# Reading a nanobody interface on a semialdehyde dehydrogenase domain

The surface covered by this nanobody consisted of a largely hydrophobic β-strand, with an acidic residue at one end, an arginine-bearing loop at the other and further loops alongside. It belonged to a semialdehyde dehydrogenase NAD-binding domain-containing protein from Bacillota.

Target sequence: MSKTLNIAVVGATGRVGSTFIEVLQERKFPINNIYFFASAKSAGKKIEFAGKEYEVEELTENSFDRDLDLALFFSRRFHK

Starting nanobody, 126 residues: QVQLQESGGGLVQAGGSLRLSCAASGSISDDDTTGWYRQAPGKEREFVAGILLGGMTFYADSVKGRFTISRDNAKNTVYLQMNSLKPEDTAVYYCAVLSYFIMIKGKPLASGADYWGQGTQVTVSS

Structure prediction before any mutation:
Amino acid sequence: MSKTLNIAVVGATGRVGSTFIEVLQERKFPINNIYFFASAKSAGKKIEFAGKEYEVEELTENSFDRDLDLALFFSRRFHK
Amino acid sequence: QVQLQESGGGLVQAGGSLRLSCAASGSISDDDTTGWYRQAPGKEREFVAGILLGGMTFYADSVKGRFTISRDNAKNTVYLQMNSLKPEDTAVYYCAVLSYFIMIKGKPLASGADYWGQGTQVTVSS
């Protein structure tokens, strides 16, 4: 059985976060569960990942009360 | 543009406490991740603590239980309460706005910052 990972991506709707998500799909990263988080303004948006649709969750203090192997936090700020 | 100004550094005896402040101005929001780094003479800069939107906090193992990061969104200010200080905590402490932060199994692995303050010296005497 290949090892698969539970992954959280915070800042999933920002430029850097969305690029990272595309790379995960392109490289066929071994994912068991994936979760997408953002601020309240972006929560509820939909992200297609590996042929499935996911809803972006609002990040709260309890968001990481789940089994996670890896968490990646990306700034939403404009990059020059 | 974001500008960060640290304050609260100084000379303190081992076992003592200091509270650092990082005031932010410009285009910053409570959605931004703010952290503290430190650099001792002759050493590489290292991550100390970070606070995310939603209030989640993260600490380097070397400071867990002694340092507390907190944020006052109304003042755009992040604090680092440093208790039980040791001589090895002597360093220039920098406030930063992080561009990314990576955790493996709840522990900080890597991070990077877009904006840095100028630093505030903390010196802990024995």

Numbering is sequential along each chain and follows no antibody scheme. Every structure and outcome here was predicted by computer, and none was tested experimentally.

At the start, binder CDR3 residues 99, 101, 103 and 105 paired backbone to backbone with target S75, F73, A71 and D69. CDR2 covered target L59, F64 and F73, while binder S27, D32 and Y115 gathered around target R77. Each variant was built on the best design so far, the incumbent, and its swaps were kept only if it did better.

## The CDR3 strand and its flanking loops

With G54N+F101M+I102Y in the binder, predicted affinity fell. N54 only grazed target L59, T60 and E61. M101 and Y102 kept their partners, target F73 and L72, but binder L53 and I104 lost their packing against target L59 and L70. The new shapes may have unsettled their neighbours, though no single swap could be blamed.

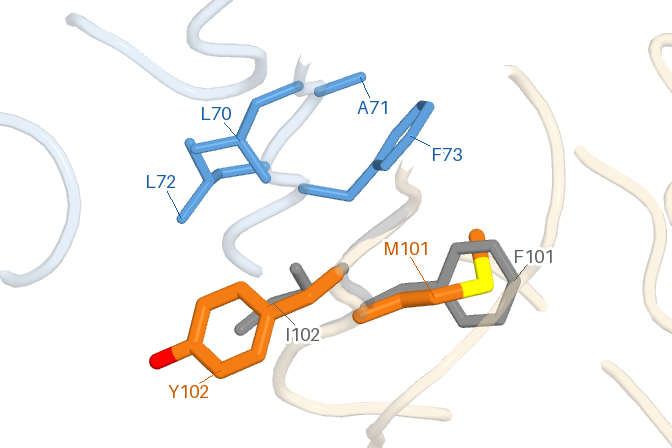
F101M+I102Y beside target L70 to F73, with old side chains gray, new ones orange and target residues blue. Only one of the repeated predictions is pictured each time, with dashes for its possible hydrogen bonds; the description keeps to bonds found in a majority of the models.

Per the model, S27W+M56L+M103K probably lowered affinity sharply. The original residues had hydrogen-bonded to target R77, covered L59 and F64, and paired with A71, respectively. The variant could not be placed reliably, leaving no new contacts to interpret. A charged lysine beside the hydrophobic strand was one possible cause.

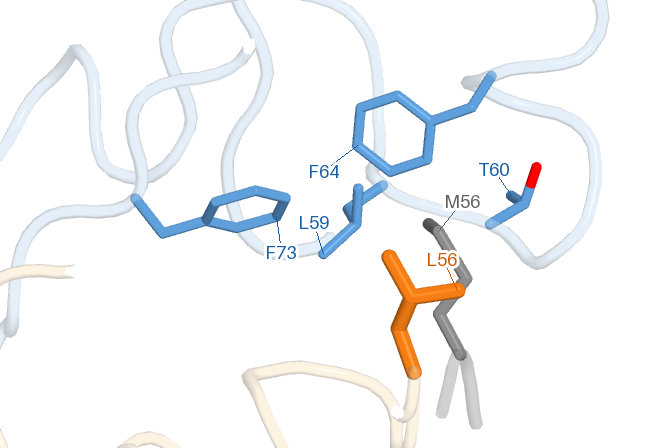
M56L with target L59, T60, F64 and F73.

Given F101V, the variant was expected to bind less well than the incumbent. Valine kept the backbone bond and side-chain contact with target F73, but binder M56 and I104 no longer rested against target L59 and L70. This lone swap suggested that phenylalanine's particular shape supported the surrounding fit.

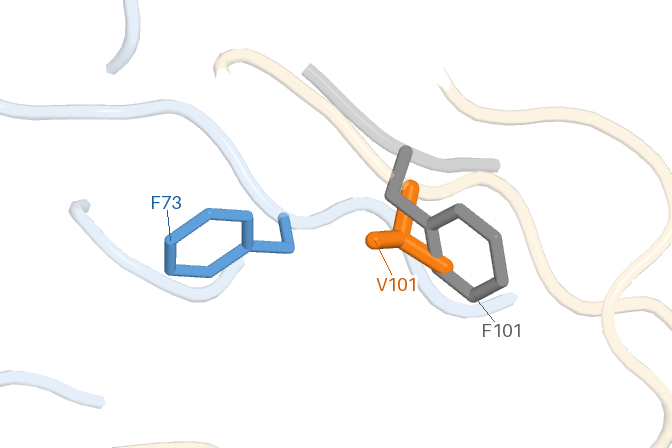
F101V with target F73.

When the binder carried S27D+M103V, its computed affinity held about steady, and neither swap was kept. D27 turned a side-chain hydrogen bond to target R77 into a salt bridge and retained the backbone bond. V103 paired with target A71 as methionine had, since such pairing uses main-chain atoms.

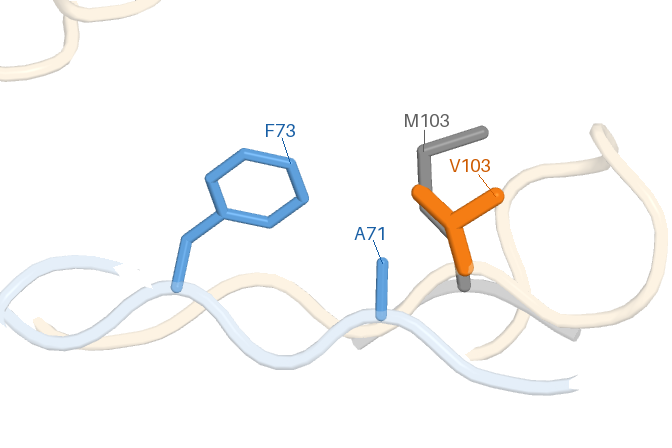
M103V with target A71 and F73.

The model indicated that D32N+S99M probably weakened binding. M99 stayed paired with target S75, but neutral N32 lost the salt bridge to target R77 and merely brushed the adjacent loop. Binder S27 and Y115 also lost contacts with that arginine. New packing around target F78 apparently did not compensate.

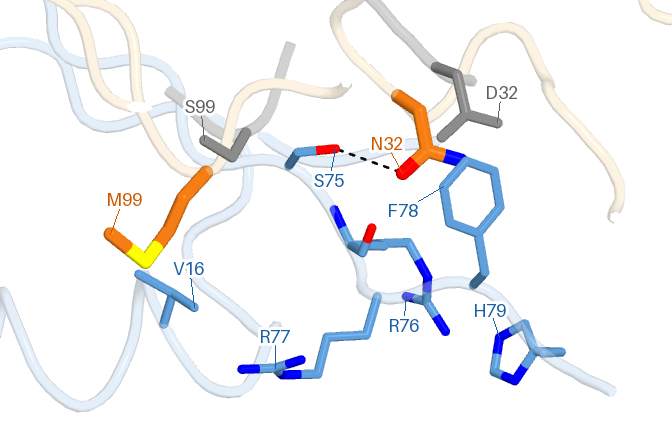
D32N+S99M with target V16 and S75 to H79.

With L52F+F101Q+D114P, the variant was expected to fall short of the incumbent. F52 held target F73 but released L59, and polar Q101 kept only its backbone bond to target F73. P114, replacing a scarcely engaged aspartate, met target F78, while binder Y115 left target R77. The lost packing plausibly outweighed the gain.

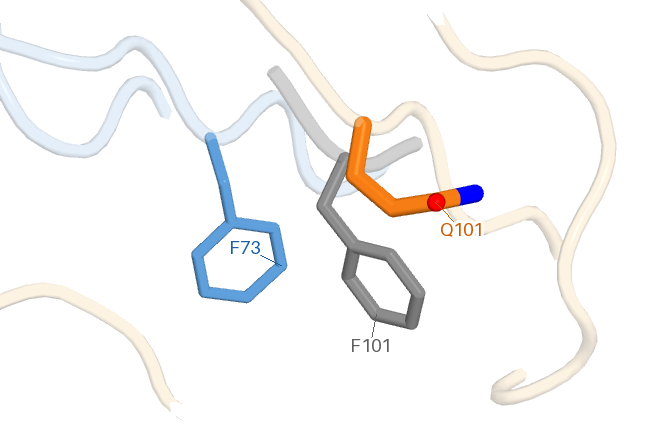
F101Q with target F73.

Once the binder carried L98I+I102T, predicted affinity dropped. Position 98 still skimmed target S75 and position 102 still lay against target L72, so the contacts did not explain the decline. Threonine's hydroxyl may have been poorly suited to its leucine partner.

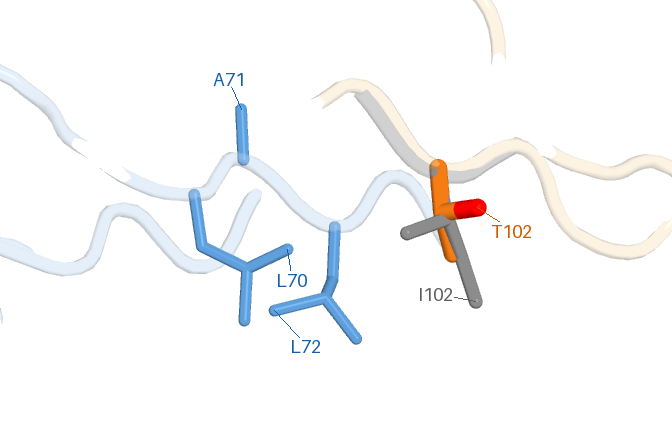
I102T with target L70, A71 and L72.

## The strand and its charged ends

According to the model, K105R probably left affinity unchanged, so the incumbent stayed. Arginine preserved the backbone bond and salt bridge to target D69 and added packing there, but it also approached the positively charged target K3. These effects may have cancelled.

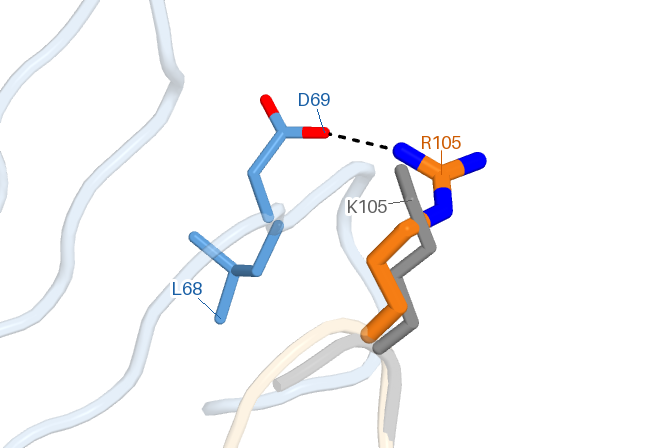
K105R with target L68 and D69.

Given F101W+Y115S, binding was expected to be weaker than the incumbent's. Tryptophan maintained phenylalanine's contacts with target F73, whereas little S115 made no lasting contact where tyrosine had leaned on target R77. Binder S27 lost its backbone bond to that arginine too. Binder V2 and D31 gained packing on the same loop, apparently too little to compensate.

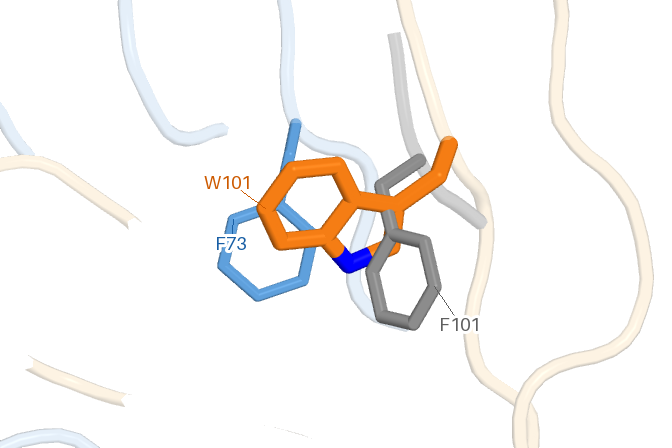
F101W with target F73.

With I102L+D114Q in place, computed affinity fell. L102 reached target L70 as well as L72, and Q114 settled against target R77 and H79, where aspartate had made only glancing contact with the loop. The contacts offered no explanation: touching more residues did not mean a better design.

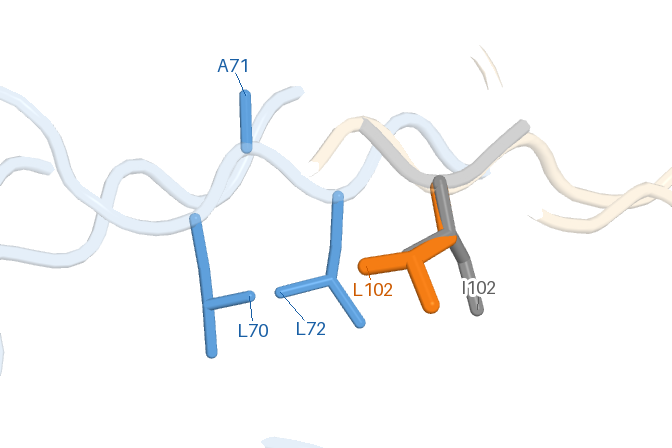
I102L with target L70, A71 and L72.

Per the model, D32T+L53P probably reduced affinity. T32 gave up the salt bridge and packing with target R77, and binder S27 again lost its backbone bond there. P53 scarcely reached target L59, which leucine had covered. Either loss could have mattered.

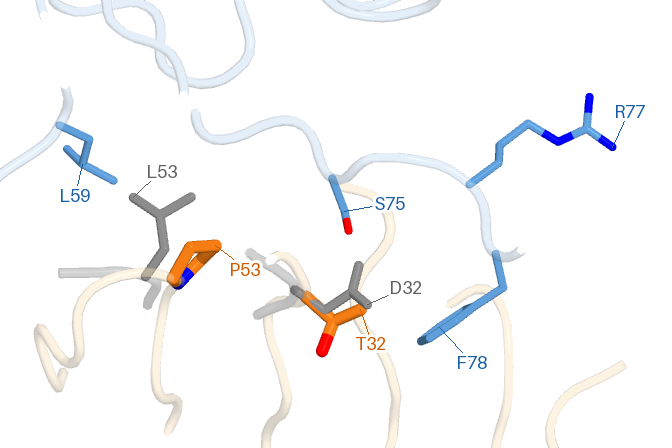
D32T+L53P with target L59, S75, R77 and F78.

Carrying D32R alone, the variant was expected to trail the incumbent in binding. A positive charge now sat near target R77 in place of a salt bridge, and the binder's S27 backbone bond and Y115 packing disappeared. Together with the asparagine and threonine variants, this suggested that a negative charge at position 32 held the target arginine in place.

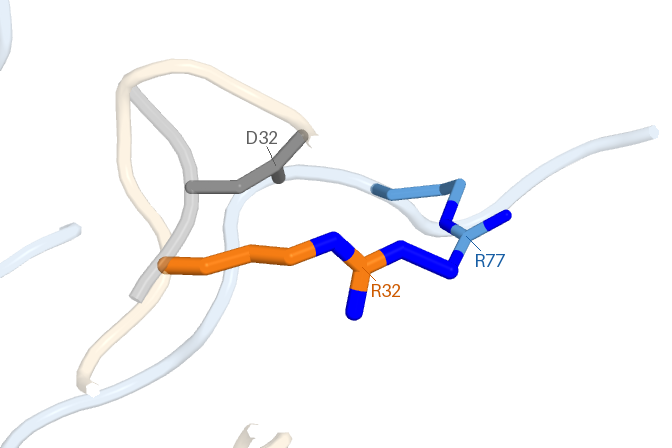
D32R with target R77.

## The hydrophobic face around target F73

When the binder carried S99V+M103L, predicted affinity rose, and this variant became the incumbent. Both positions kept their backbone pairing. L103 also nestled among target F64, A71 and F73, and binder M56 gained contact with F73. Branched leucine seemed to fill this nonpolar patch better than methionine, although V99 may have contributed.

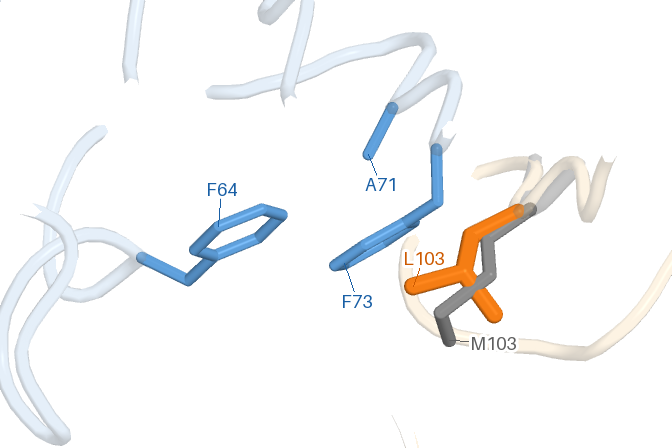
M103L with target F64, A71 and F73.

The model indicated that D31E+T33I+K105R probably boosted affinity further, and all three were carried forward. The longer E31 kept the salt bridge to target R76, reached A38 and S39, and hydrogen-bonded to the S39 backbone. I33 met target F73, whereas threonine had lacked a steady partner, and binder F58 replaced L52 and M56 against that ring. R105 added a salt bridge to target D67 and a bond to the L68 backbone. Because K105R alone had been neutral earlier, the CDR1 swaps were the likelier contributors.

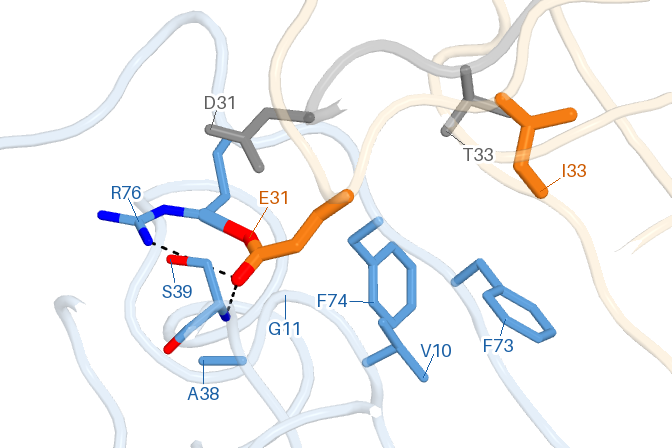
D31E+T33I with target residues including A38, S39, F73 and R76.

Given F101S+I102L, the variant was expected to fall far short of the incumbent in binding. Contacts with target F73 and L72 persisted, but binder L103 lost packing on target A71 and binder E31 on target S39, amid gains elsewhere. Those shifts hardly explained so large a drop. Serine presumably buried much less hydrophobic surface than phenylalanine, though I102L had also appeared in an earlier losing variant.

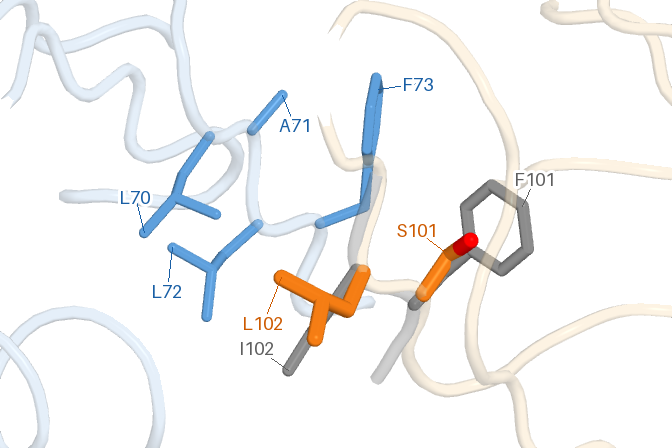
F101S+I102L with target L70 to F73.

## The surface around target L59 and S39

With G54Q in the binder, modelled affinity increased, giving a new incumbent. Glycine had made no stable contact, whereas glutamine lay along target L59 and T60 and hydrogen-bonded to the L59 backbone. Its amide apparently had the reach that asparagine had lacked in an earlier background. Elsewhere, binder D30 bonded to target A40 and binder V99 met target R77 and F78, while binder E31 and I104 lost some packing.

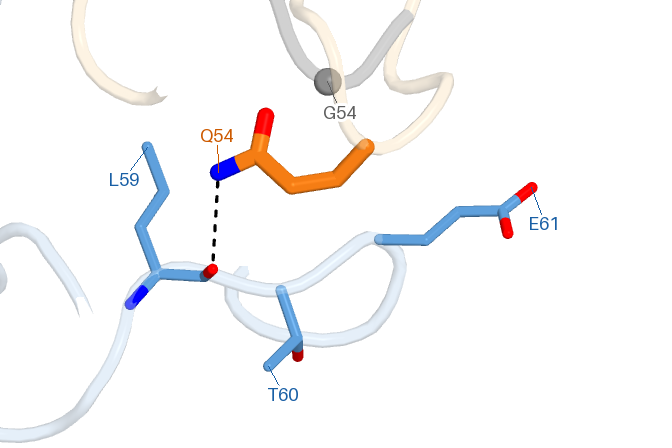
G54Q with target L59, T60 and E61.

Per the model, L52Y+G55N probably lowered affinity. Y52 extended from target L59 to V10 and F73, while N55 lost glycine's faint contact with target E61. CDR1 gained some contacts, but binder D30 let go of target S39 and A40, and binder E31 of target A38. The bulky tyrosine may have crowded that loop, or CDR2 may have needed glycine's flexibility.

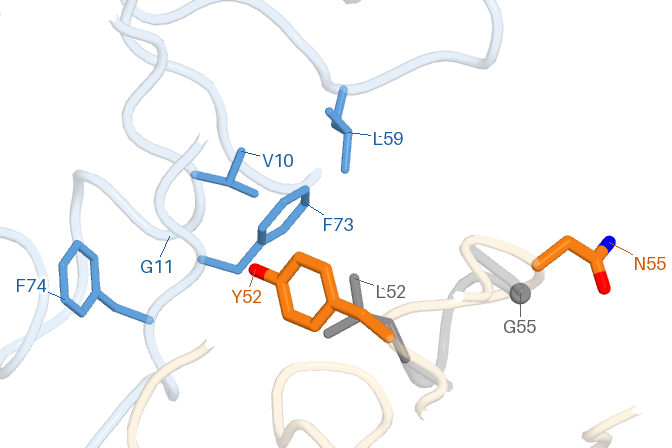
L52Y+G55N with target V10, G11, L59, F73 and F74, the old binder overlaid on the new pose.

Given E31I+R105G, the variant was expected to surpass the incumbent in binding, and it took over. I31 traded the salt bridge to target R76 and the bond to S39 for packing that extended to V10 and L59, a nonpolar patch suited to isoleucine. G105 kept only its backbone bond to target D69. Binder L98 and D114 gained a backbone bond and a salt bridge to target R77, while binder S27 lost its backbone bond and D32 and L103 lost some packing. Hydrophobic burial plausibly outweighed the lost charge pairs, but neither swap was tested alone.

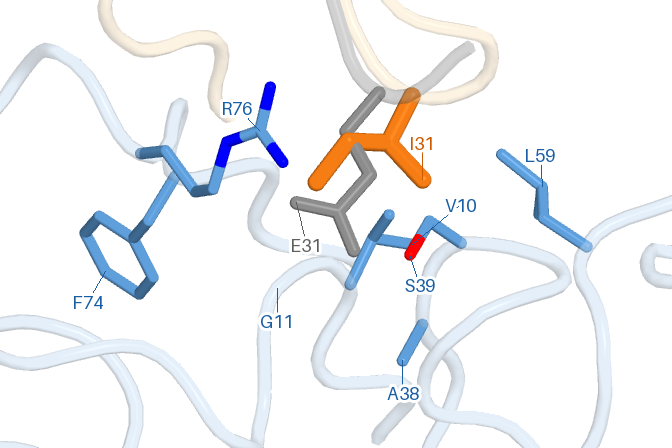
E31I with target residues including V10, A38, S39, L59 and R76.

## The whole interface

The best design overall carried D31I+T33I+G54Q+S99V+M103L+K105G. It was predicted to be far better than the start, with a confidently modelled interface.

Final sequence: QVQLQESGGGLVQAGGSLRLSCAASGSISDIDITGWYRQAPGKEREFVAGILLQGMTFYADSVKGRFTISRDNAKNTVYLQMNSLKPEDTAVYYCAVLVYFILIGGKPLASGADYWGQGTQVTVSS

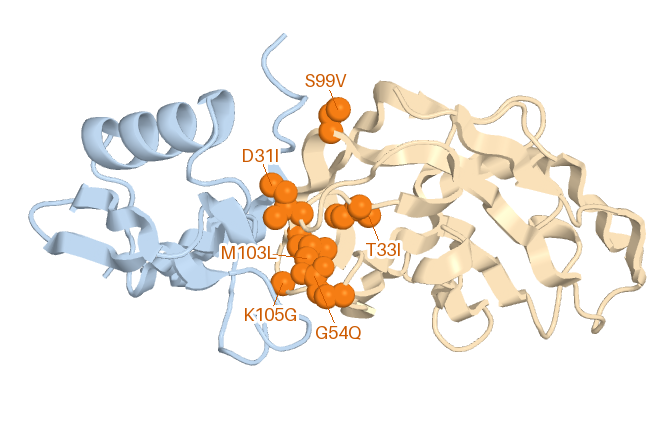
The final complex, with the target pale blue, the binder pale orange and side chains changed from the start as orange spheres.

The predictions favored a CDR3 whose backbone paired along the target from D69 to S75, carrying hydrophobic V99, F101, I102 and L103. Every variant replacing binder F101 or I102 fared worse, even with similar residues, although only F101V was isolated. Binder position 105 kept its pairing without a side chain.

Around that strand, the predictions favored isoleucines at binder positions 31 and 33 against target V10, L59 and F73, glutamine at binder 54 to reach the target L59 backbone, and aspartate at binder 32 with Y115 to hold target R77. They argued against neutralizing or reversing the charge at 32 and against small or polar residues at 101. More tentatively, since these came only with other swaps, they disfavored aromatic bulk at binder 52 and lysine at binder 103.